Designing a Two-Helix Minibinder Against a Protein Acetyllysine N-Acetyltransferase

A binding site that mixes charge with grease sets a double problem: a binder must bury nonpolar side chains against the greasy parts while giving each nearby charge an opposite partner. The target here, a protein acetyllysine N-acetyltransferase from an unclassified member of the Elusimicrobiota, has such a site. Plausible as they look, the structures and binding effects described below are all computed, not measured.

Target sequence: MPDDIQKARELVGNAGRILVFTGAGVSTGSGIPDFRGPDGAWTHREPVLYQDFVNSTRAKVEYWRYKADTFPAFLAAAPNAAHRAIAALEKTGRLLKVVTQNIDNLHRAAGTGPDRLVELHGSGLYAECLECLNWVSMETAIKSFNTDGAPPQCACGGWLKPAVVMFGEPMEKESLMKAFKAAESCDLAIAVGSSLSVEPAASVPLAAKAIGKPYIIVNQGPTAHDKAADIKLDGDACELLPLLLG

Starting binder, 71 residues: MSEEEKRRERREEIREALIEEMIDILEALWKMHRKLKREQGPNPKLDEIFREIIGNVLKYYAKLFKELDKQ

Backbone model:
């Protein structure tokens, strides 16, 4: 560990265009549950699929109830030391991009600029109209749901959907393009708090490695990319990222 | 626009097209893998094979990007 962290710090110190890839493990220190981890909501239940949400009022109600139940903890969460260390990296001019699987908006809340952030799975702070594509705050949509028990609607009359990528929903090509362009042009990739087992997101930092760039993993426990990493730092992102990036 | 600027712009257009093609291939592979898992259940060996295929696609596209940079 001490030798690995020192080697990783040397790679960071030599890099000027750093790609940071994050998953749920970067936010567990902020009180956001890892929904796909051992105690996650989807570990013990079938997820609501995108196709069912679009085609069924029952599925819409089920999904909105889940969002309404989880939103208070989500809204209360604040950035932790890992988010702040990544945001501070931008101030040195050495952050190329943060590409995140997370929907919690905590990178932005920590100060990561919008031009430096790709949220591959969208944002849990907004809902989007399926007809006119207008965005509404998640708070407003949930208040409507809690009042009526019915799926919230846009002012235009269209159904609102949380502005996140659901199971079975295709990711936006523009977001994937931004992420893979960053992987191609970075000089260092750091993956944080992800098992790197969920595609297409997991391929982003691996693409940087494939181009010959150094690849550091910071994660508590095993990942699908452990053999591909040049350095694996096993531990809590809130403890390790300030040391690695500071 | 100078001839040098035109050549640079064309290389960027080709690069973006290659990235888009790579994403399409990766999405097709991801879709097939998920279909097999749904129909046949968990299979760690198959997971490893798909990871290897994806890794190779990324490596071959990396070779294409390097060749493009020489021009």

On the target, one helix offers Leu176, Met177 and Phe180 alongside the charged Lys173, Lys181 and Glu184. Beyond it lie Val198, Glu199 and Pro200 in a loop, then a second nonpolar patch of Leu206, Ala207, Ala210 and Ile211. The binder's first helix faces mainly the charged helix and the loop; its second helix covers mainly the second patch. The starting design is the first reference, and each variant is compared with the best design so far.

The first variant combines three mutations: isoleucine in place of Glu20, which lies on the target's Met177; tyrosine in place of Ile54, which only grazes Glu199 and Ser203; and isoleucine in place of Ala62, which rests on Ala210 and Ile211. It ranks level with the reference, which therefore stays. Ile20 and Ile62 keep the old contacts, while Tyr54 gains a firmer one with Glu199. The added nonpolar surface probably brings little because it mostly repeats contacts already present.

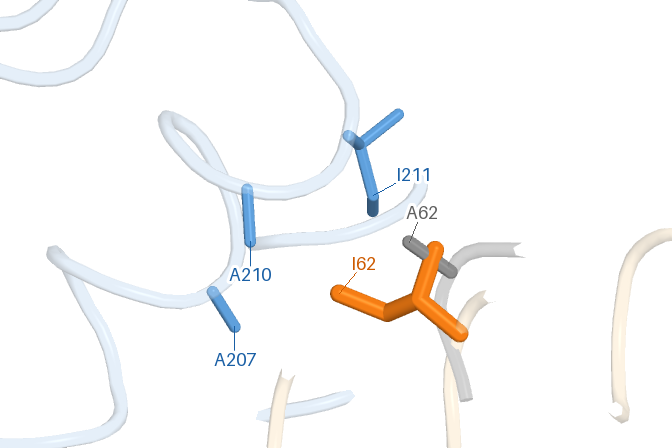
Isoleucine in place of Ala62, near the target's Ala207, Ala210 and Ile211, with the old side chain gray, the new one orange and the target's residues blue. Dashes in these pictures mark polar contacts in a single prediction; the text goes by what most predictions agree on, which may be fewer bonds.

The next variant places methionine at Leu26, a first-helix residue lying against the target's Phe180. The calculation separates it from the reference by nothing meaningful, and leucine is kept. Met26 still touches Phe180, as might be expected when one flexible nonpolar side chain replaces another of similar size.

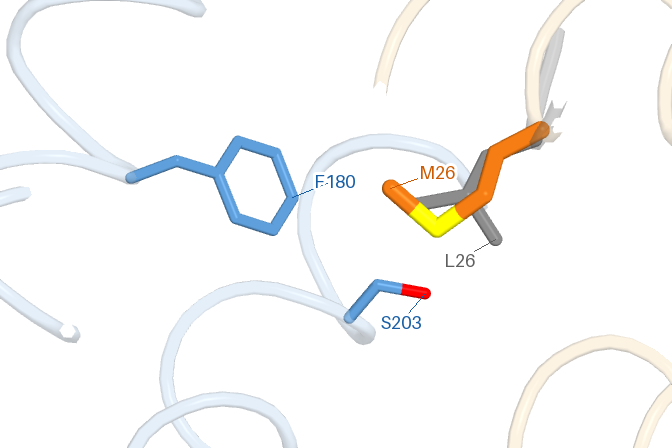
Methionine in place of Leu26, near the target's Phe180 and Ser203.

Three charged residues of the first helix change together in the following variant: tyrosine replaces Arg15, which forms a salt bridge with the target's Glu184; phenylalanine replaces Glu16, which pairs with Lys181 and covers Met177; and phenylalanine replaces Asp24, which pairs with Lys173. This variant is strongly disfavored by the calculation, and the reference stands. Tyr15 and Phe16 still touch their old neighbors, but Phe24 makes no lasting contact. The likely reason is that aromatic rings cannot replace the three lost salt bridges, though the variant does not show which loss matters most.

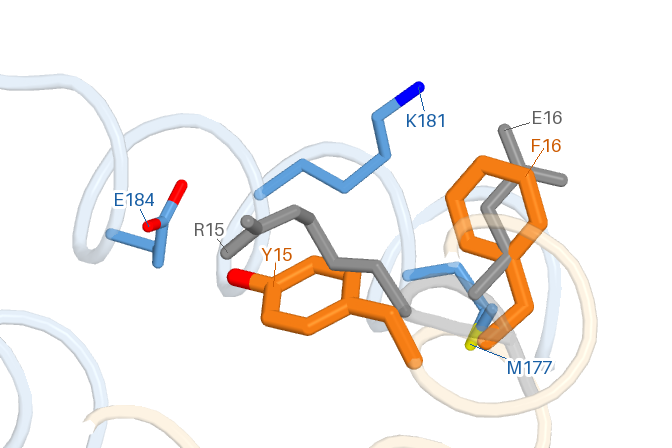
Phenylalanine in place of Glu16 and tyrosine in place of Arg15, near the target's Met177, Lys181 and Glu184.

Glu20 is then tested alone, with alanine in its place; the glutamate lies on the target's Met177. The variant scores about the same as the reference and is not carried forward. Ala20 comes only marginally close to Lys173 and Met177, which suggests that the glutamate's contact is worth little in the prediction.

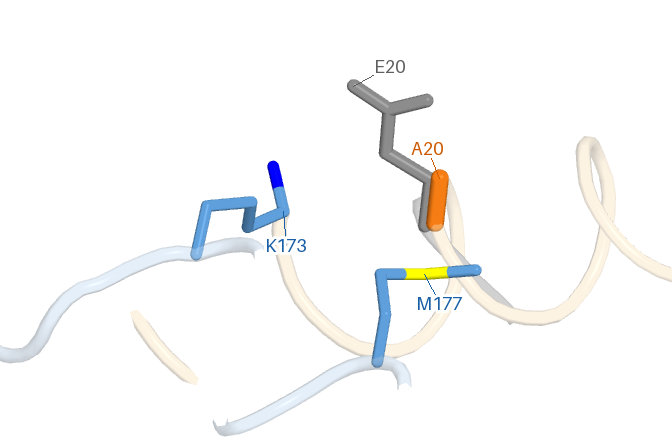
Alanine in place of Glu20, near the target's Lys173 and Met177.

Near the start of the same helix, aspartate replaces Glu12, which has no lasting contact with the target. No real difference in rank results, and the reference is unchanged. Asp12 also makes no lasting contact, and it keeps the negative charge, so a neutral result is unsurprising.

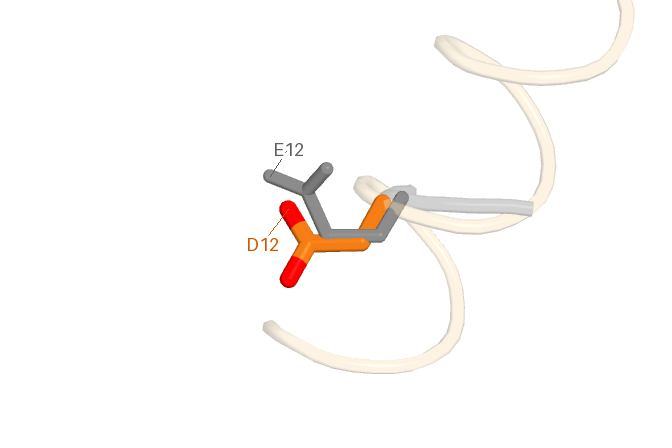
Aspartate in place of Glu12, with no target residue close enough to be drawn.

Attention moves to the second helix, where asparagine replaces Lys59, a residue at the edge of contact with the target's Ala210. This variant ranks higher than the reference and becomes the new one. Asn59 sits no closer to Ala210 than the lysine did, but elsewhere Ile19 gains contact with Phe180, Glu27 with Pro200 and Trp30 with Val198. A smaller, uncharged side chain may suit the nonpolar surroundings better, although the direct contacts do not explain the gain.

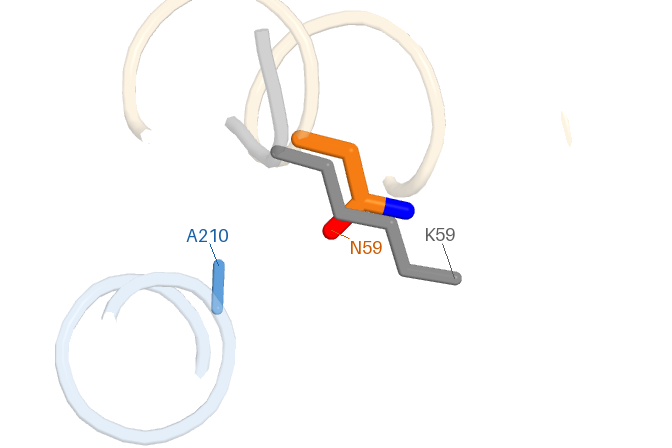
Asparagine in place of Lys59, near the target's Ala210.

From this new reference, a variant joins lysine in place of Arg15, which pairs with the target's Glu184; valine in place of Ile23, which covers Lys173, Leu176, Met177 and Phe180; and tyrosine in place of Leu58, which sits against Ser203, Leu206 and Ala207. It ranks far lower, so none of the three is kept. Lys15 retains the salt bridge, Val23 loses Lys173, and Tyr58 forms hydrogen bonds with Ser203 but loses Leu206. Perhaps the new hydrogen bonds do not repay the lost nonpolar contact, but the three effects cannot be separated.

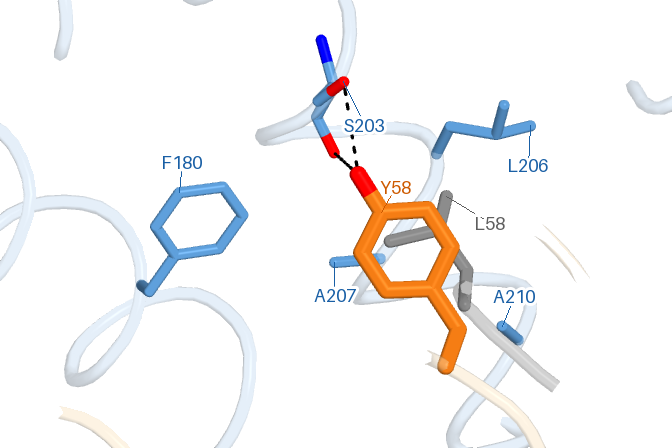
Tyrosine in place of Leu58, near the target's Phe180, Ser203, Leu206, Ala207 and Ala210.

Position 58 is next changed by itself, to glycine, removing the side chain that meets Ser203, Leu206 and Ala207. By the score, the variant is greatly inferior to the reference, and Leu58 remains. Gly58 merely skirts Ala210 and Ile211. With no other mutation present, the predicted loss belongs to this position, probably because glycine has no side chain to fill the space.

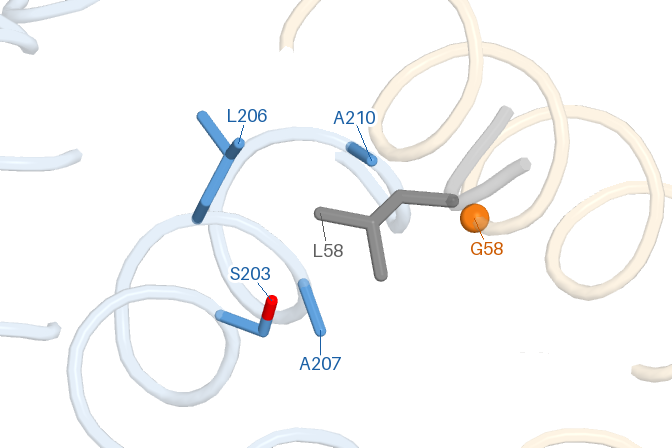
Glycine in place of Leu58, near the target's Ser203, Leu206, Ala207 and Ala210.

Another triple variant puts aspartate at Glu27, which touches the target's Pro200; glutamate at Arg51, which touches Ala224; and tryptophan at Phe65, which lies on Glu184. The calculation disfavors it, and the reference holds. Asp27 and Glu51 have only marginal contact with their old neighbors, while Trp65 leaves Glu184 for Ile211. The shorter aspartate may reach Pro200 less well, but the blame cannot be assigned to one mutation.

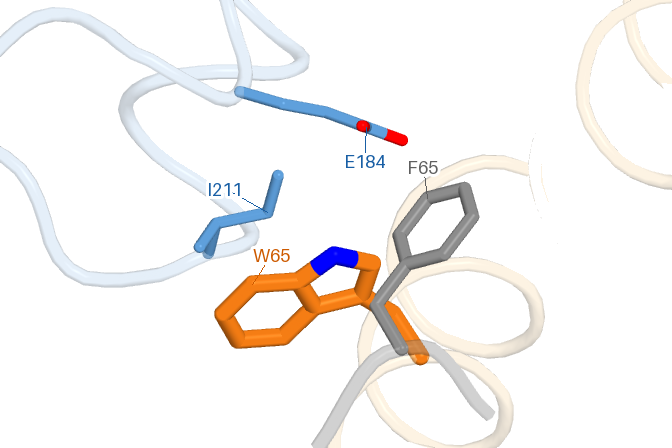
Tryptophan in place of Phe65, near the target's Glu184 and Ile211.

Valine then replaces both Met22, which contacts the target's Phe180, and Trp30, which contacts Val198 and Glu199 and hydrogen-bonds to the backbone of Glu199; lysine replaces Leu58 on the Ser203, Leu206 and Ala207 surface. The result is far inferior by the score, and the reference is retained. The model does not settle on a reliable placement, so no new contacts can be read. Lost nonpolar bulk and a charge set against a nonpolar patch are plausible causes.

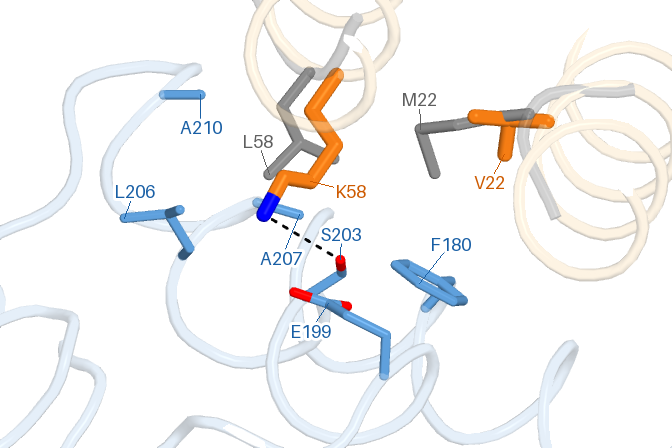
Lysine in place of Leu58 and valine in place of Met22, near the target's Phe180, Glu199, Ser203, Leu206, Ala207 and Ala210.

A further variant carries leucine in place of Met22, which rests on Phe180; methionine in place of Asn59, at the fringe of Ala210; and valine in place of Ala62, which touches Ala210 and Ile211. It falls far below the reference and is dropped. Leu22 has no lasting contact, Met59 stays at the fringe, and Val62 keeps only Ile211. Extra bulk on the second helix may disturb its fit, though this variant alone cannot identify the culprit.

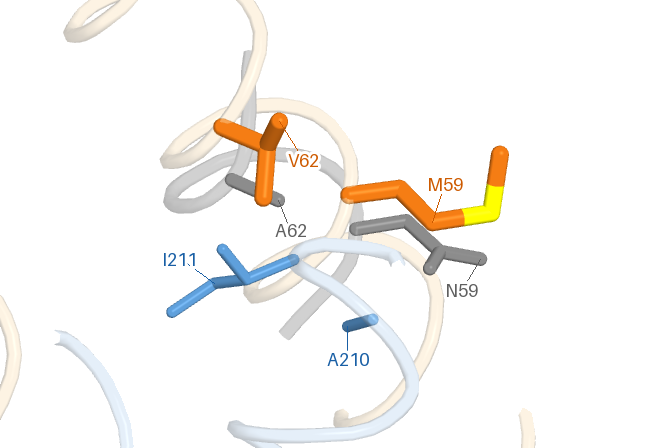
Valine in place of Ala62 and methionine in place of Asn59, near the target's Ala210 and Ile211.

The next three mutations lie toward the edges: glutamine in place of Arg34, which just reaches the target's Phe167, isoleucine in place of Lys37, and arginine in place of Asp69, the last two without lasting contacts. Together they are favored by the calculation, and all three enter the new reference. Arg69 forms a salt bridge with Glu184 and a hydrogen bond to its backbone, whereas Gln34 and Ile37 make no lasting contact. Swapping a negative charge for a positive one near Glu184 is the likeliest source of the gain, but the mutations are not tested apart.

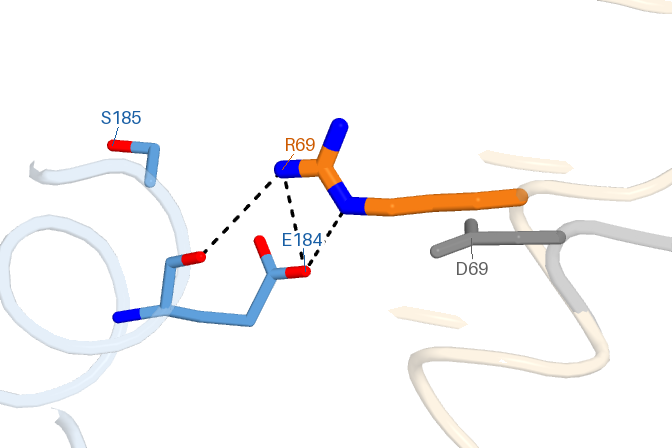
Arginine in place of Asp69, near the target's Glu184 and Ser185.

Against this reference, a variant sets leucine at Ile19, which touches Met177, Phe180 and Lys181; phenylalanine at Trp30, which touches Val198 and Glu199; and lysine at Asn59, beside Ala210. It ranks far lower, and the reference remains. Leu19 loses Phe180, while Phe30 and Lys59 keep their predecessors' contacts. The return of lysine at position 59 may contribute, since its earlier removal was favored, but the size of the drop is not explained by these contacts.

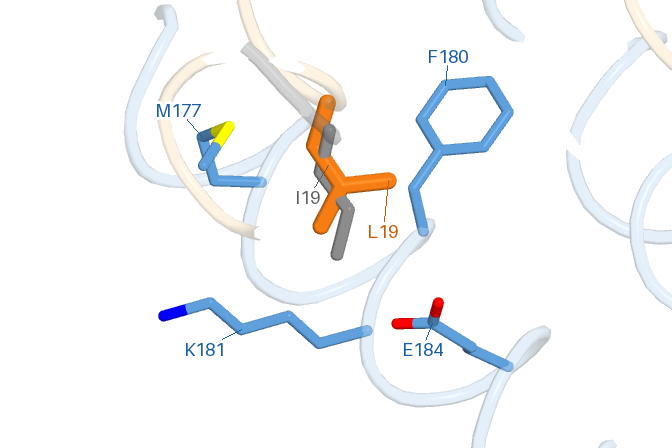
Leucine in place of Ile19, near the target's Met177, Phe180, Lys181 and Glu184.

Glu20 is revisited with lysine, reversing the charge of a residue at the margin of Lys173 and Met177. The score barely distinguishes the variant from the reference, and glutamate stays. Lys20 is marginal to Met177 alone. Such slight contact probably leaves the charge with little influence here.

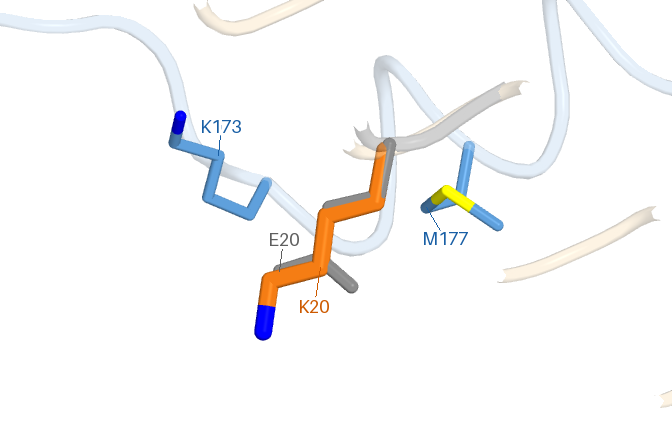
Lysine in place of Glu20, near the target's Lys173 and Met177.

Leucine in place of Met22, seen earlier in a combination, now stands alone; the methionine lies against Phe180. The two designs rank alike, and the reference is unchanged. Leu22 keeps the Phe180 contact, consistent with a close exchange of nonpolar side chains.

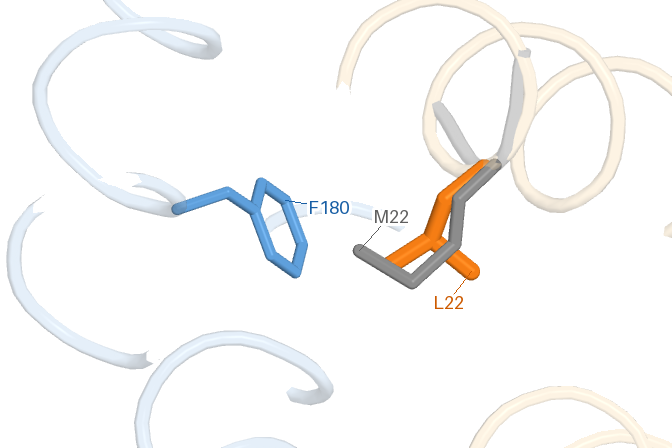
Leucine in place of Met22, near the target's Phe180.

The last variant has valine in place of Glu16, which pairs with Lys181 and covers Met177; tryptophan in place of Ile23, which covers Lys173, Leu176, Met177 and Phe180; and isoleucine in place of Arg51, at the margin of Ala224. It is heavily disfavored by the calculation and is not adopted. No dependable placement emerges from which to read contacts. Tryptophan may be too large for isoleucine's space, and valine cannot pair with Lys181.

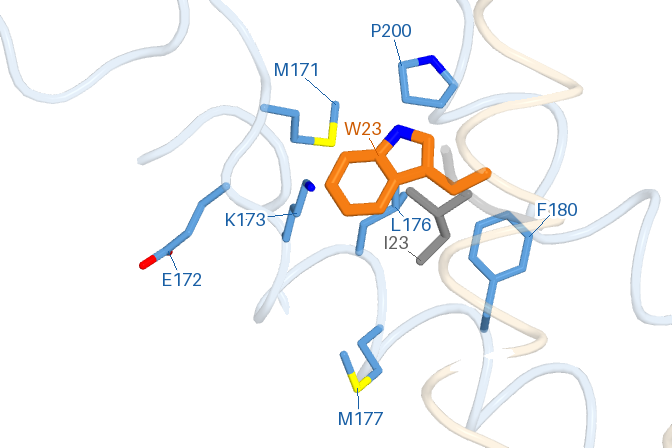
Tryptophan in place of Ile23, near the target's Met171, Glu172, Lys173, Leu176, Met177, Phe180 and Pro200.

The best design overall is thus the reference carrying Asn59, Gln34, Ile37 and Arg69, and it ranks far higher than the starting design.

Final binder: MSEEEKRRERREEIREALIEEMIDILEALWKMHQKLIREQGPNPKLDEIFREIIGNVLNYYAKLFKELRKQ

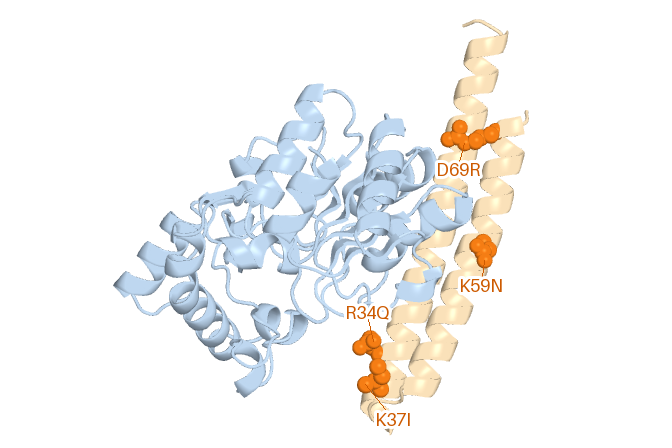
The whole final complex, with the target pale blue, the binder pale orange and the side chains that differ from the start shown as orange spheres.

For this target, the predictions favor a nonpolar core flanked by matched charges. Leu58 is the clearest anchor: glycine alone is very costly there, and the variants with tyrosine or lysine also fail to compete. Ile23 appears to need its own size and shape, since variants with valine or tryptophan rank far lower, though always alongside other mutations. Ile19 and Trp30 call for similar caution. Positions 22 and 26 need a nonpolar side chain, but leucine and methionine serve about equally. Around this core, the predictions favor acids at positions 16 and 24 facing Lys181 and Lys173, and arginines at 15 and 69 facing Glu184, although none of these is tested alone. Position 20 tolerates almost anything tried. At position 59, asparagine is preferred to lysine. What to avoid is stripping bulk from the Leu58 contact, or trading the paired charges for nonpolar side chains.